Our target is a phage tail assembly chaperone-like domain-containing protein from Achromobacter.

Target sequence: MAFVWKNSGWFESIEGGYRVDPEYKAELMTGQVIEHYIATAEDGRPYLEKRPDPTVENLAQAVRADRDELLRLSDWSQMPDVSESIRAAYVPYRQALRDITSQARFPMNVVFPEKPKAN

Starting minibinder: SSDEEREKKLEALKKRLIKIFKEYGFFPDDFMRNLVVNAIDNPNGFSFAEKLLDRLAEYFPNSISFKKFKKEFLKELKKILEELNQ

Structure prediction before any mutation:
Amino acid sequence: MAFVWKNSGWFESIEGGYRVDPEYKAELMTGQVIEHYIATAEDGRPYLEKRPDPTVENLAQAVRADRDELLRLSDWSQMPDVSESIRAAYVPYRQALRDITSQARFPMNVVFPEKPKAN
Amino acid sequence: SSDEEREKKLEALKKRLIKIFKEYGFFPDDFMRNLVVNAIDNPNGFSFAEKLLDRLAEYFPNSISFKKFKKEFLKELKKILEELNQ
């Protein structure tokens, strides 16, 4: 029943949308797999377009997000009542995390430091 | 009209999922907007989103943040789909 495309959605009769045949909608919905998505042409017509790969910026943001999360998960190791041996073990780990964007391969194939083994 | 009301409701639900994408920044906005459309308008949308995110995880191997993003996205998507079915 919803064969009108507008704002990346399907509607029954919305004004300013692009109406398609039921068969064409079925083609779009079937072709919308991992590698393709439904894009909007300049005139409003929906069509299948190949999904873009992540950009270098997207990959860099992922590395920074992992660094930030690993720093957050290790904040406990720097609290005043944590033992000196644990605190000392985590200082170089956390410093390697802060320096993660300095790796020559950044943002590709970055090597994250291993957590201290001092359970 | 009822279409205009539905459009506003769908846009509000899509914004909830898009907000999660923007917090993590793993992909371009257009790609993530279309993932949200697939998930909401496809009868198997949850399964599709889960499979797509598993394939995309290959760009971010062993990423703790990607795993967290996937979990948050699928949790919110499940909630949205339940709201739409009521």
């Amino acid at each position: 029943m919803a064969f009108v495309w507008k704002n990346s959605g399907w509607f029954e009769s919305i004004e300013g949308g692009y109406r398609v045949d039921p068969e064409y909608k079925a083609e779009l919905m079937t072709g919308q797999v991992i590698e393709h998505y439904i894009a909007t042409a300049e005139d409003g017509r929906p069509y299948l377009e190949k999904r873009p790969d992540p950009t270098v910026e997207n990959l860099a943001q992922a590395v920074r997000a992992d660094r930030d999360e690993l720093l957050r998960l290790s904040d406990w190791s720097q609290m005043p009542d944590v033992s000196e041996s644990i605190r000392a073990a985590y200082v170089p780990y956390r410093q390697a995390l802060r320096d993660i964007t300095s790796q020559a391969r950044f943002p590709m194939n970055v090597v994250f430091p291993e957590k201290p083994k001092a359970n | 009209s009822s279409d205009e009301e539905r459009e506003k409701k769908l846009e509000a639900l899509k914004k909830r999922l898009i907000k999660i994408f923007k917090e993590y920044g793993f992909f371009p906005d257009d790609f993530m907007r279309n993932l949200v459309v697939n998930a909401i308008d496809n009868p198997n949308g949850f399964s599709f989103a889960e499979k797509l995110l598993d394939r995309l995880a290959e760009y971010f191997p062993n990423s703790i943040s990607f795993k967290k993003f996937k979990k948050e996205f699928l949790k919110e998507l499940k909630k949205i789909l339940e709201e739409l079915n009521q």

Every structure and outcome here is computed by prediction, and none is measured in an assay.

We begin with F26I/Y59R/F60I/F66Y. The binder's F26 rests on target A62, Y59 hydrogen-bonds to target D53 and lies against P54, F60 covers target P54, L59 and A62, and F66 grazes target D66. Against the starting design, the prediction comes back worse. No reliable pose emerges, though removing the rings from that largely nonpolar patch is a plausible cause.

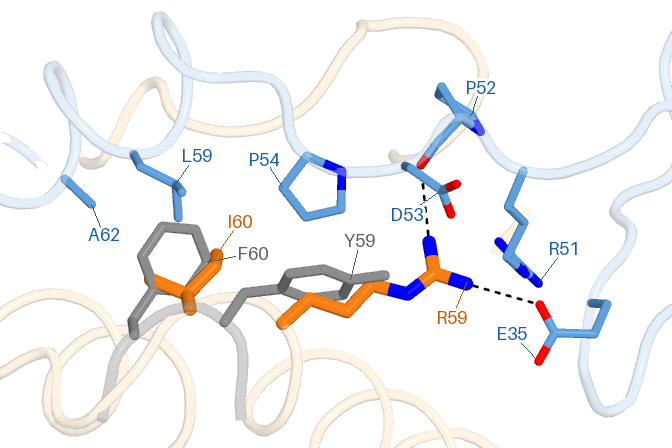
Y59R and F60I near target D53, P54, L59 and A62, with old side chains gray, new ones orange and target residues blue. The close-ups each come from a single predicted structure, whose polar contacts are dashed; only those that persist from model to model count as bonds in the text.

Next comes F48E/L52Q, in the binder's third helix, where F48 touches target V33 and L52 sits against target I34 and R51. Predicted affinity is reduced. E48 finds no lasting partner, Q52 only skims the surface, and the binder's Y59 loses its bond to target D53. Polar groups probably make a poor cover for the target's valine and isoleucine.

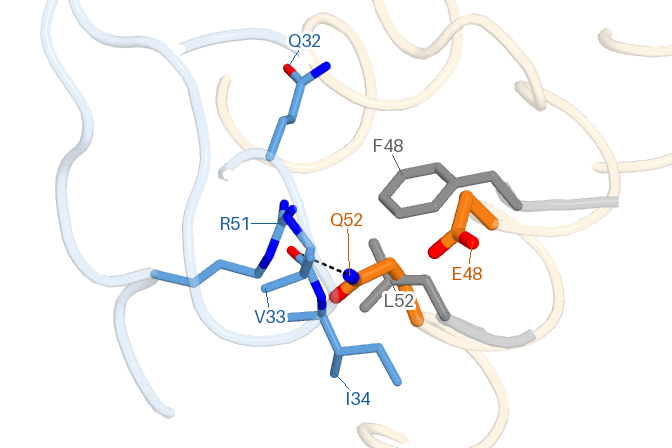
L52Q and F48E beside target V33, I34 and R51.

Now take K51L/L52E/S63Y. The binder's K51 brushes target I34, L52 leans on it, and S63, in a loop, hydrogen-bonds to target D66. Make these changes and modelled binding goes down sharply. There is no trustworthy pose to inspect, but a charge against isoleucine and a bulky ring replacing a small hydrogen-bond donor could each be costly.

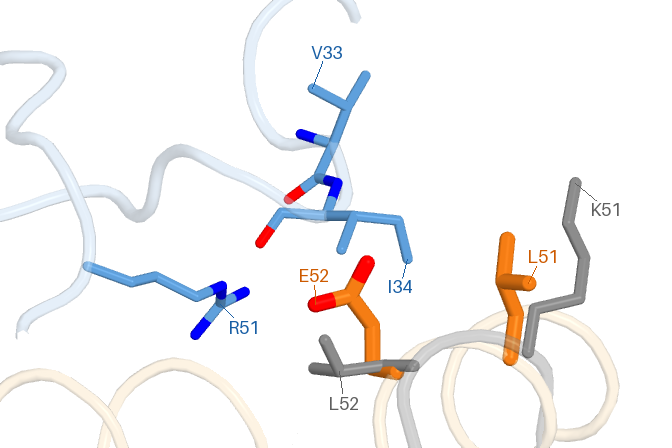
L52E and K51L near target V33, I34 and R51, with the variant laid onto the earlier design's pose.

Consider N34I/N38R/I64N/S65V. In the binder's second helix, N34 touches target Y37 and I38, and N38 hydrogen-bonds to target Q32. In the fourth, I64 contacts target L70, both backbones bond to target D66, and S65 adds side-chain bonds around A65 and D66. This set seems to hurt predicted binding badly. The placement becomes uncertain; one suspect is valine's lack of a hydroxyl for the aspartate.

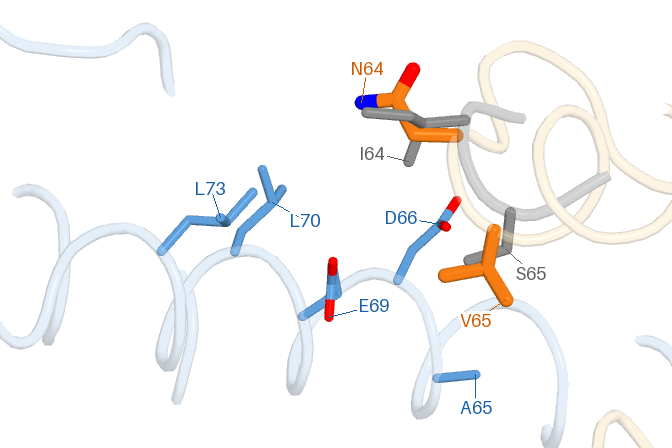
S65V and I64N near target A65, D66, E69 and L70.

The next trial, F31Q/N38Q, stays in the second helix, where the binder's F31 lies on target R51 and N38 bonds to target Q32. Versus the running best, still the starting design, it is predicted to bind better, and we carry both changes forward. Q31 settles against target P52, while Q38 keeps the bond to Q32. Glutamine may suit this partly polar surface, though we cannot divide the credit.

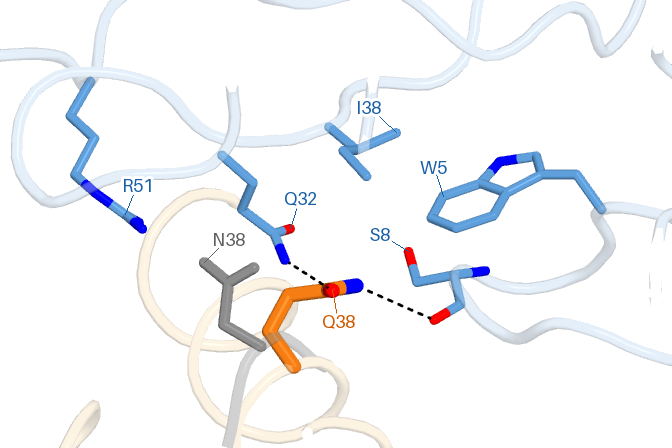
N38Q near target Q32, I38 and R51.

On to R6V/K51N/F60K/F66W. The binder's R6 bonds to the backbone of target W10 and touches F11, K51 grazes target I34, F60 covers target P54, L59 and A62, and F66 has no regular partner. The computed result is far worse than the running best. With no dependable pose, we can only suspect causes, such as lysine's charge arriving on a nonpolar patch.

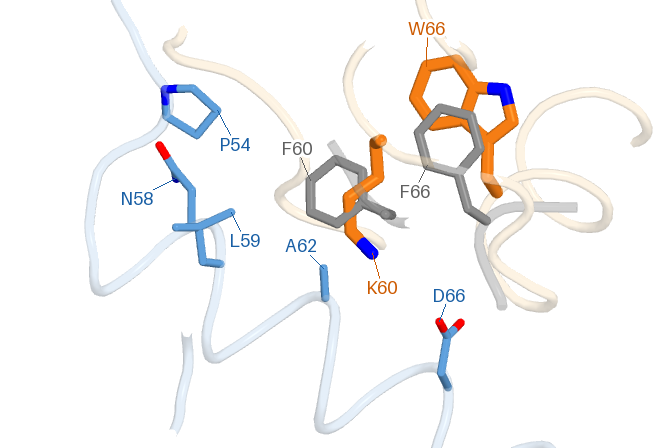
F60K and F66W near target P54, L59, A62 and D66.

D41K/K51Y alters binder residues at the fringe: D41 just reaches target S8, G9 and W10, and K51 just reaches target I34. Predicted affinity is greatly reduced. K41 remains peripheral and Y51 now lies against I34, while the binder's D3 loses its hydrogen bonds to target S13 and I14. The local contacts do not explain so large a drop.

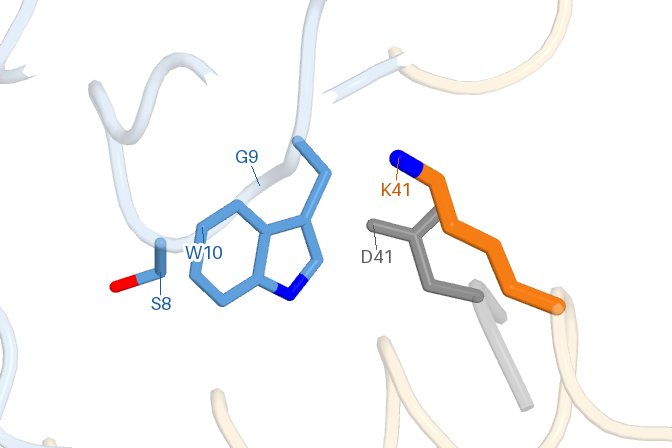
D41K beside target S8, G9 and W10.

In F26A/P28A/S65N, the binder's F26 starts on target A62, P28 lightly touches target D53, P54 and N58, and S65 bonds around target A65 and D66. With these changes, expected binding goes down. A26 touches target Q61 instead, A28 has no stable contact, and the binder's G25 loses its backbone bond to target N58. N65 loses the bond to D66's side chain that serine's hydroxyl made. Both that loss and a looser loop could contribute.

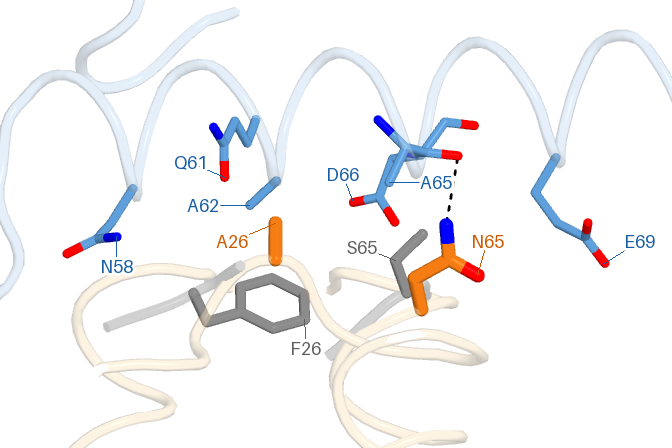
S65N and F26A near target Q61, A62, A65 and D66.

Now F26L/R55Y/N62G/S65T. Again the binder's F26 is on target A62 and S65 at target D66; R55 touches target I34 and forms a salt bridge with E35, and N62 has no settled contact. The combination seems to help predicted binding, and becomes the running best. L26 stays on A62, Y55 lies over I34 and E35, and the binder's F48 now contacts I34. G62 remains free of the target, and T65 keeps the bonds to D66. Preserving the hydroxyl while covering I34 more fully may be what works.

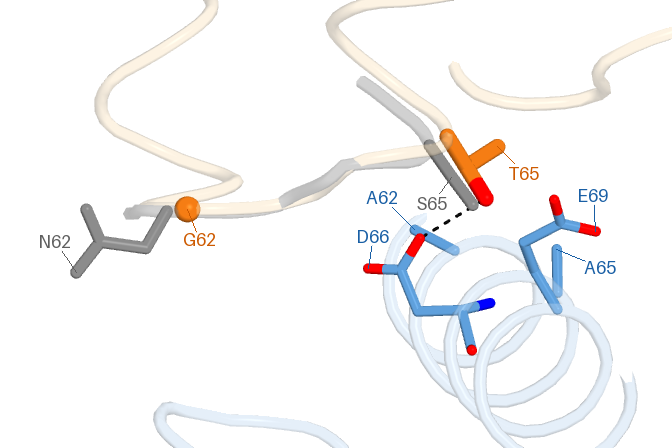
S65T and N62G near target A62, A65 and D66.

With N34L/F60A, we change a binder asparagine that touches target Y37 and the ring over target P54, L59 and A62. Versus the running best, this is modelled to bind worse. L34 still touches Y37, but A60 scarcely reaches A62, and the binder's G25 and Y59 lose their bonds to target N58 and D53. Alanine probably leaves a gap that unsettles its neighbours.

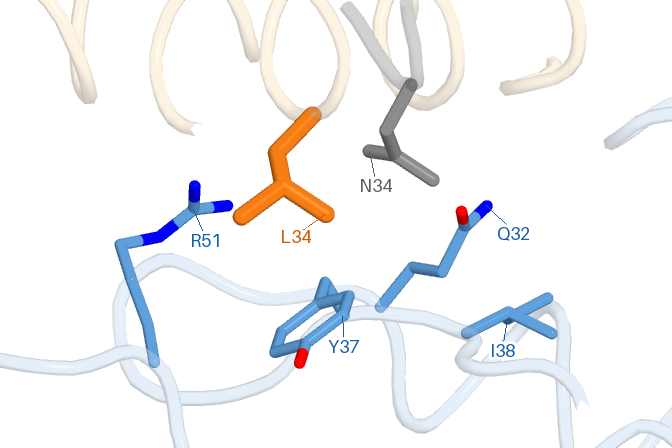
N34L near target Q32, Y37 and I38.

Then comes N34Q/V37I/S63V. The binder's N34 is against target Y37, V37 against target S8, and S63 bonded to target D66. The prediction comes out far worse. Q34 touches target Y37 and I38, and I37 stays on S8, but V63 bonds to D66 only through its backbone. The missing hydroxyl is the most visible loss, so it may be responsible.

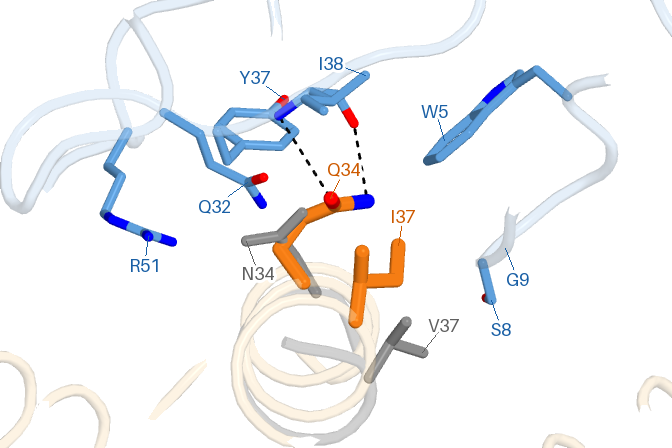
N34Q and V37I near target S8, Y37 and I38.

Let us try L26N/K51V/Y59K. The binder's L26 contacts target A62, K51 skims target I34, and Y59 bonds to target D53 while resting on D53 and P54. Computed affinity is reduced. N26 shifts to target Q61, V51 meets I34, and K59 forms a salt bridge with D53 and still touches P54. Complementary charge does not rescue this set, perhaps because lysine lacks the ring's broad surface, or because A62 loses its leucine.

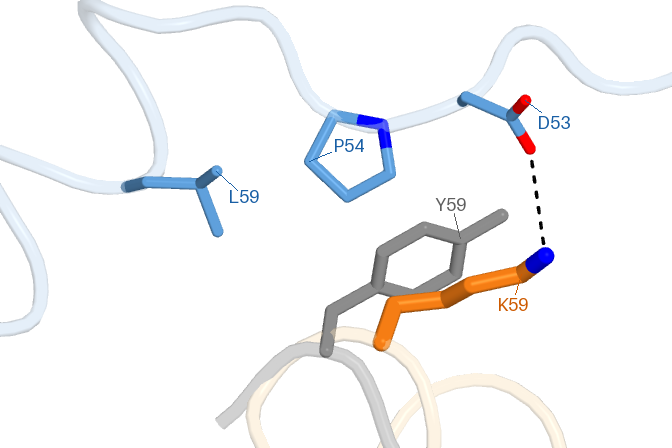
Y59K beside target D53, P54 and L59.

For Q31V/Q38Y/I64R/T65Q, the binder's Q31 starts against target R51 and P52, Q38 bonds to target Q32, I64 touches target E69 and L70, and T65 bonds to target D66. Make these changes and predicted binding falls. V31 keeps the same partners and R64 gains a salt bridge with E69, but Y38 and Q65 lose the side-chain hydrogen bonds of their predecessors. Those losses may outweigh the new charge pair.

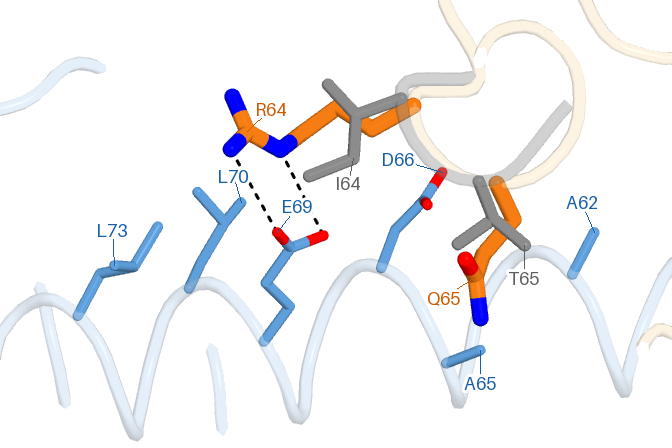
T65Q and I64R near target A65, D66, E69 and L70.

Next is E7Q/F48Y/S63D. The binder's E7 touches target F11, F48 touches target I34, and S63 bonds to target D66. These changes seem to hurt modelled binding. Q7 makes only slight contact, Y48 trades I34 for a hydrogen bond to target R51, and D63 bonds to D66 only by its backbone. Placing one carboxylate beside another is probably unfavorable.

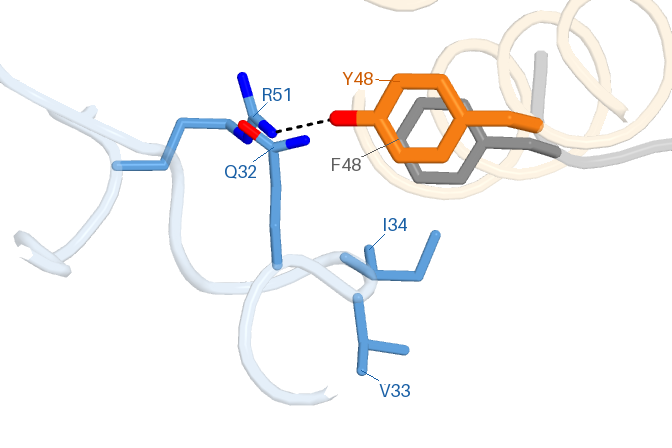
F48Y near target V33, I34 and R51.

Take G25W/V37I/L52M. The binder's G25 bonds through its backbone to target N58, V37 touches target S8, and L52 sits on target I34 and R51. Versus the running best, the variant is expected to bind worse. I37 and M52 keep those partners, although the binder's F48 slips off I34. W25 touches target Q61 and loses the N58 bond, so the loop may need a backbone shape that glycine adopts easily.

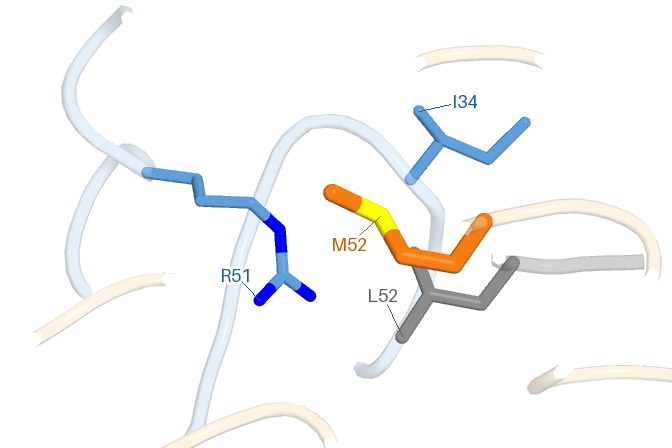
L52M beside target I34 and R51.

Now F27M/V37N/F60Y. The binder's F27 grazes target N58, V37 rests on target S8, and F60 covers target P54, L59 and A62. The computed outcome is better, and this design takes over as the running best. M27 stays marginal, Y60 covers the same patch, and N37 hydrogen-bonds to the backbone of S8. The binder's D30 and N34 also gain bonds to target Y37 and Q32. The likely benefit is a richer polar network along the second helix, with the ring at 60 preserved.

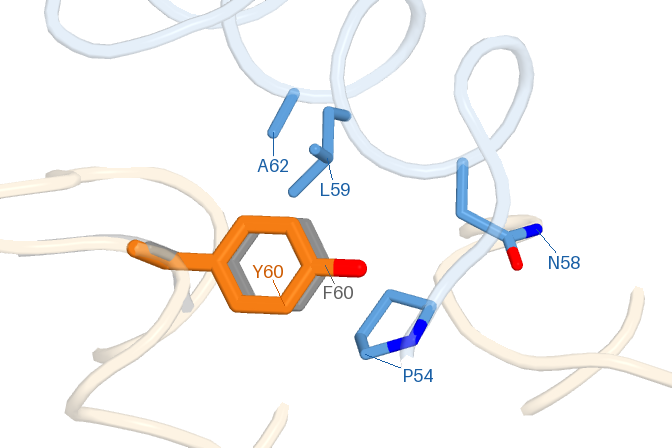
F60Y near target P54, L59 and A62.

In P28N/N37A/S63H, the binder's P28 skims the target around P54, N37 bonds to target S8, and S63 bonds to target D66. Predicted affinity is sharply reduced. N28 has no persistent contact, A37 and H63 hardly reach their partners, and the binder's D30 and Q31 lose bonds to target Y37 and R51. Polar anchors weaken at separate sites, which may explain the size of the drop.

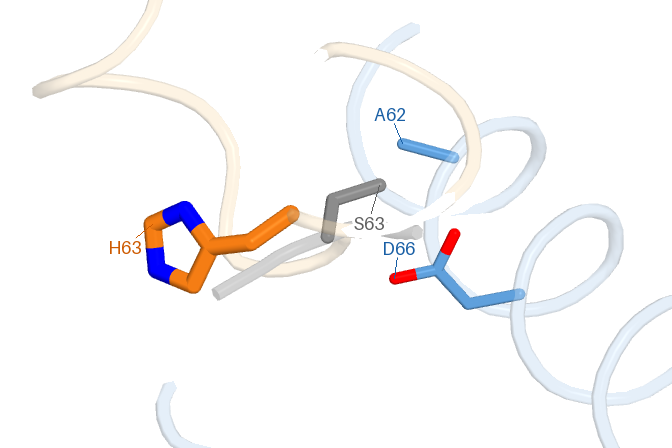
S63H beside target A62 and D66.

Consider G25E/Y59Q/T65K, at binder residues that hydrogen-bond to target N58, D53 and D66, respectively. With these changes, modelled binding goes down steeply. E25 loses steady contact, Q59 only touches target P54, and K65 keeps just a backbone bond to D66, while the binder's S63 loses its own bond there. Long, flexible polar side chains seem poor substitutes for these closely placed hydrogen bonds.

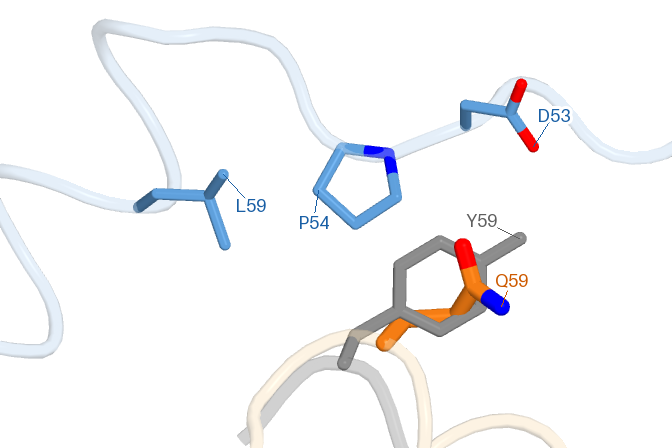
Y59Q beside target D53, P54 and L59.

We turn to E7D/L56F/Y59Q/Y60R. The binder's E7 and L56 lightly touch target F11 and P54, respectively, Y59 bonds to target D53, and Y60 covers target P54, L59 and A62. The set seems to hurt predicted binding severely. D7 meets F11 and F56 meets target R51, but Q59 loses D53 and R60 only brushes the patch. Giving up both rings around P54 is the likeliest cause.

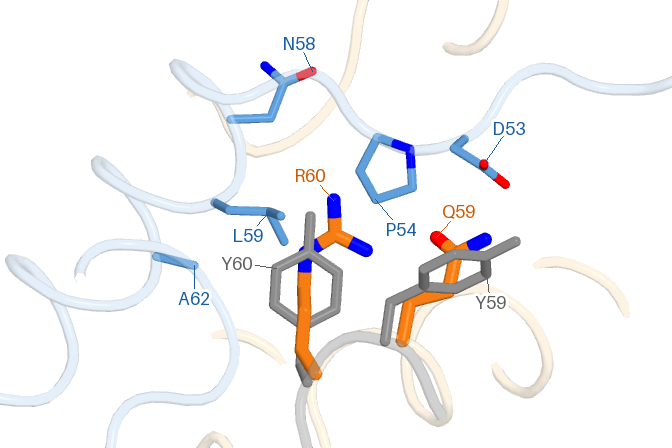
Y60R and Y59Q near target D53, P54, L59 and A62.

The overall best therefore carries F26L/F27M/F31Q/V37N/N38Q/R55Y/F60Y/N62G/S65T. It is predicted to bind far better than the starting design, with a confidently modelled interface.

Final sequence: SSDEEREKKLEALKKRLIKIFKEYGLMPDDQMRNLVNQAIDNPNGFSFAEKLLDYLAEYYPGSITFKKFKKEFLKELKKILEELNQ

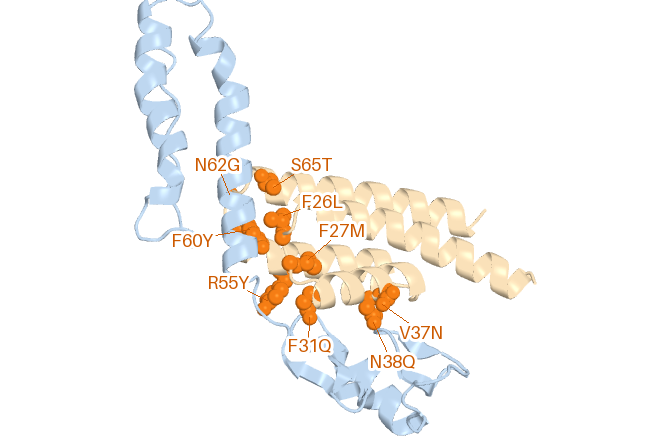
The whole final complex, with the target pale blue, the binder pale orange and the side chains that differ from the start as orange spheres.

So what does this target want? Changes always came in groups, so our answer is an inference about what the predictions favor. They favor nonpolar cover in two places. Over target P54, L59 and A62, use an aromatic ring at binder position 60, with leucine at 26 on A62 and tyrosine at 59 bonding to D53. Around target I34, use the binder's F48, L52 and Y55.

At target D66, they favor small hydroxyl side chains, serine at binder position 63 and threonine or serine at 65, with I64 between them against target L70. Along the binder's second helix they favor amides: Q31 at target R51, N34 and Q38 at target Q32, and N37 at the backbone of target S8, joined by D30 at target Y37. Keep glycine at binder position 25 for its backbone bond to target N58.

The predictions argue against shrinking or charging the rings at binder positions 59 and 60, putting polar groups at 48 or 52, and removing the hydroxyls at 63 and 65. They also caution against trading a fitted contact for a salt bridge, since the sets that did so at target D53 and E69 both fared worse.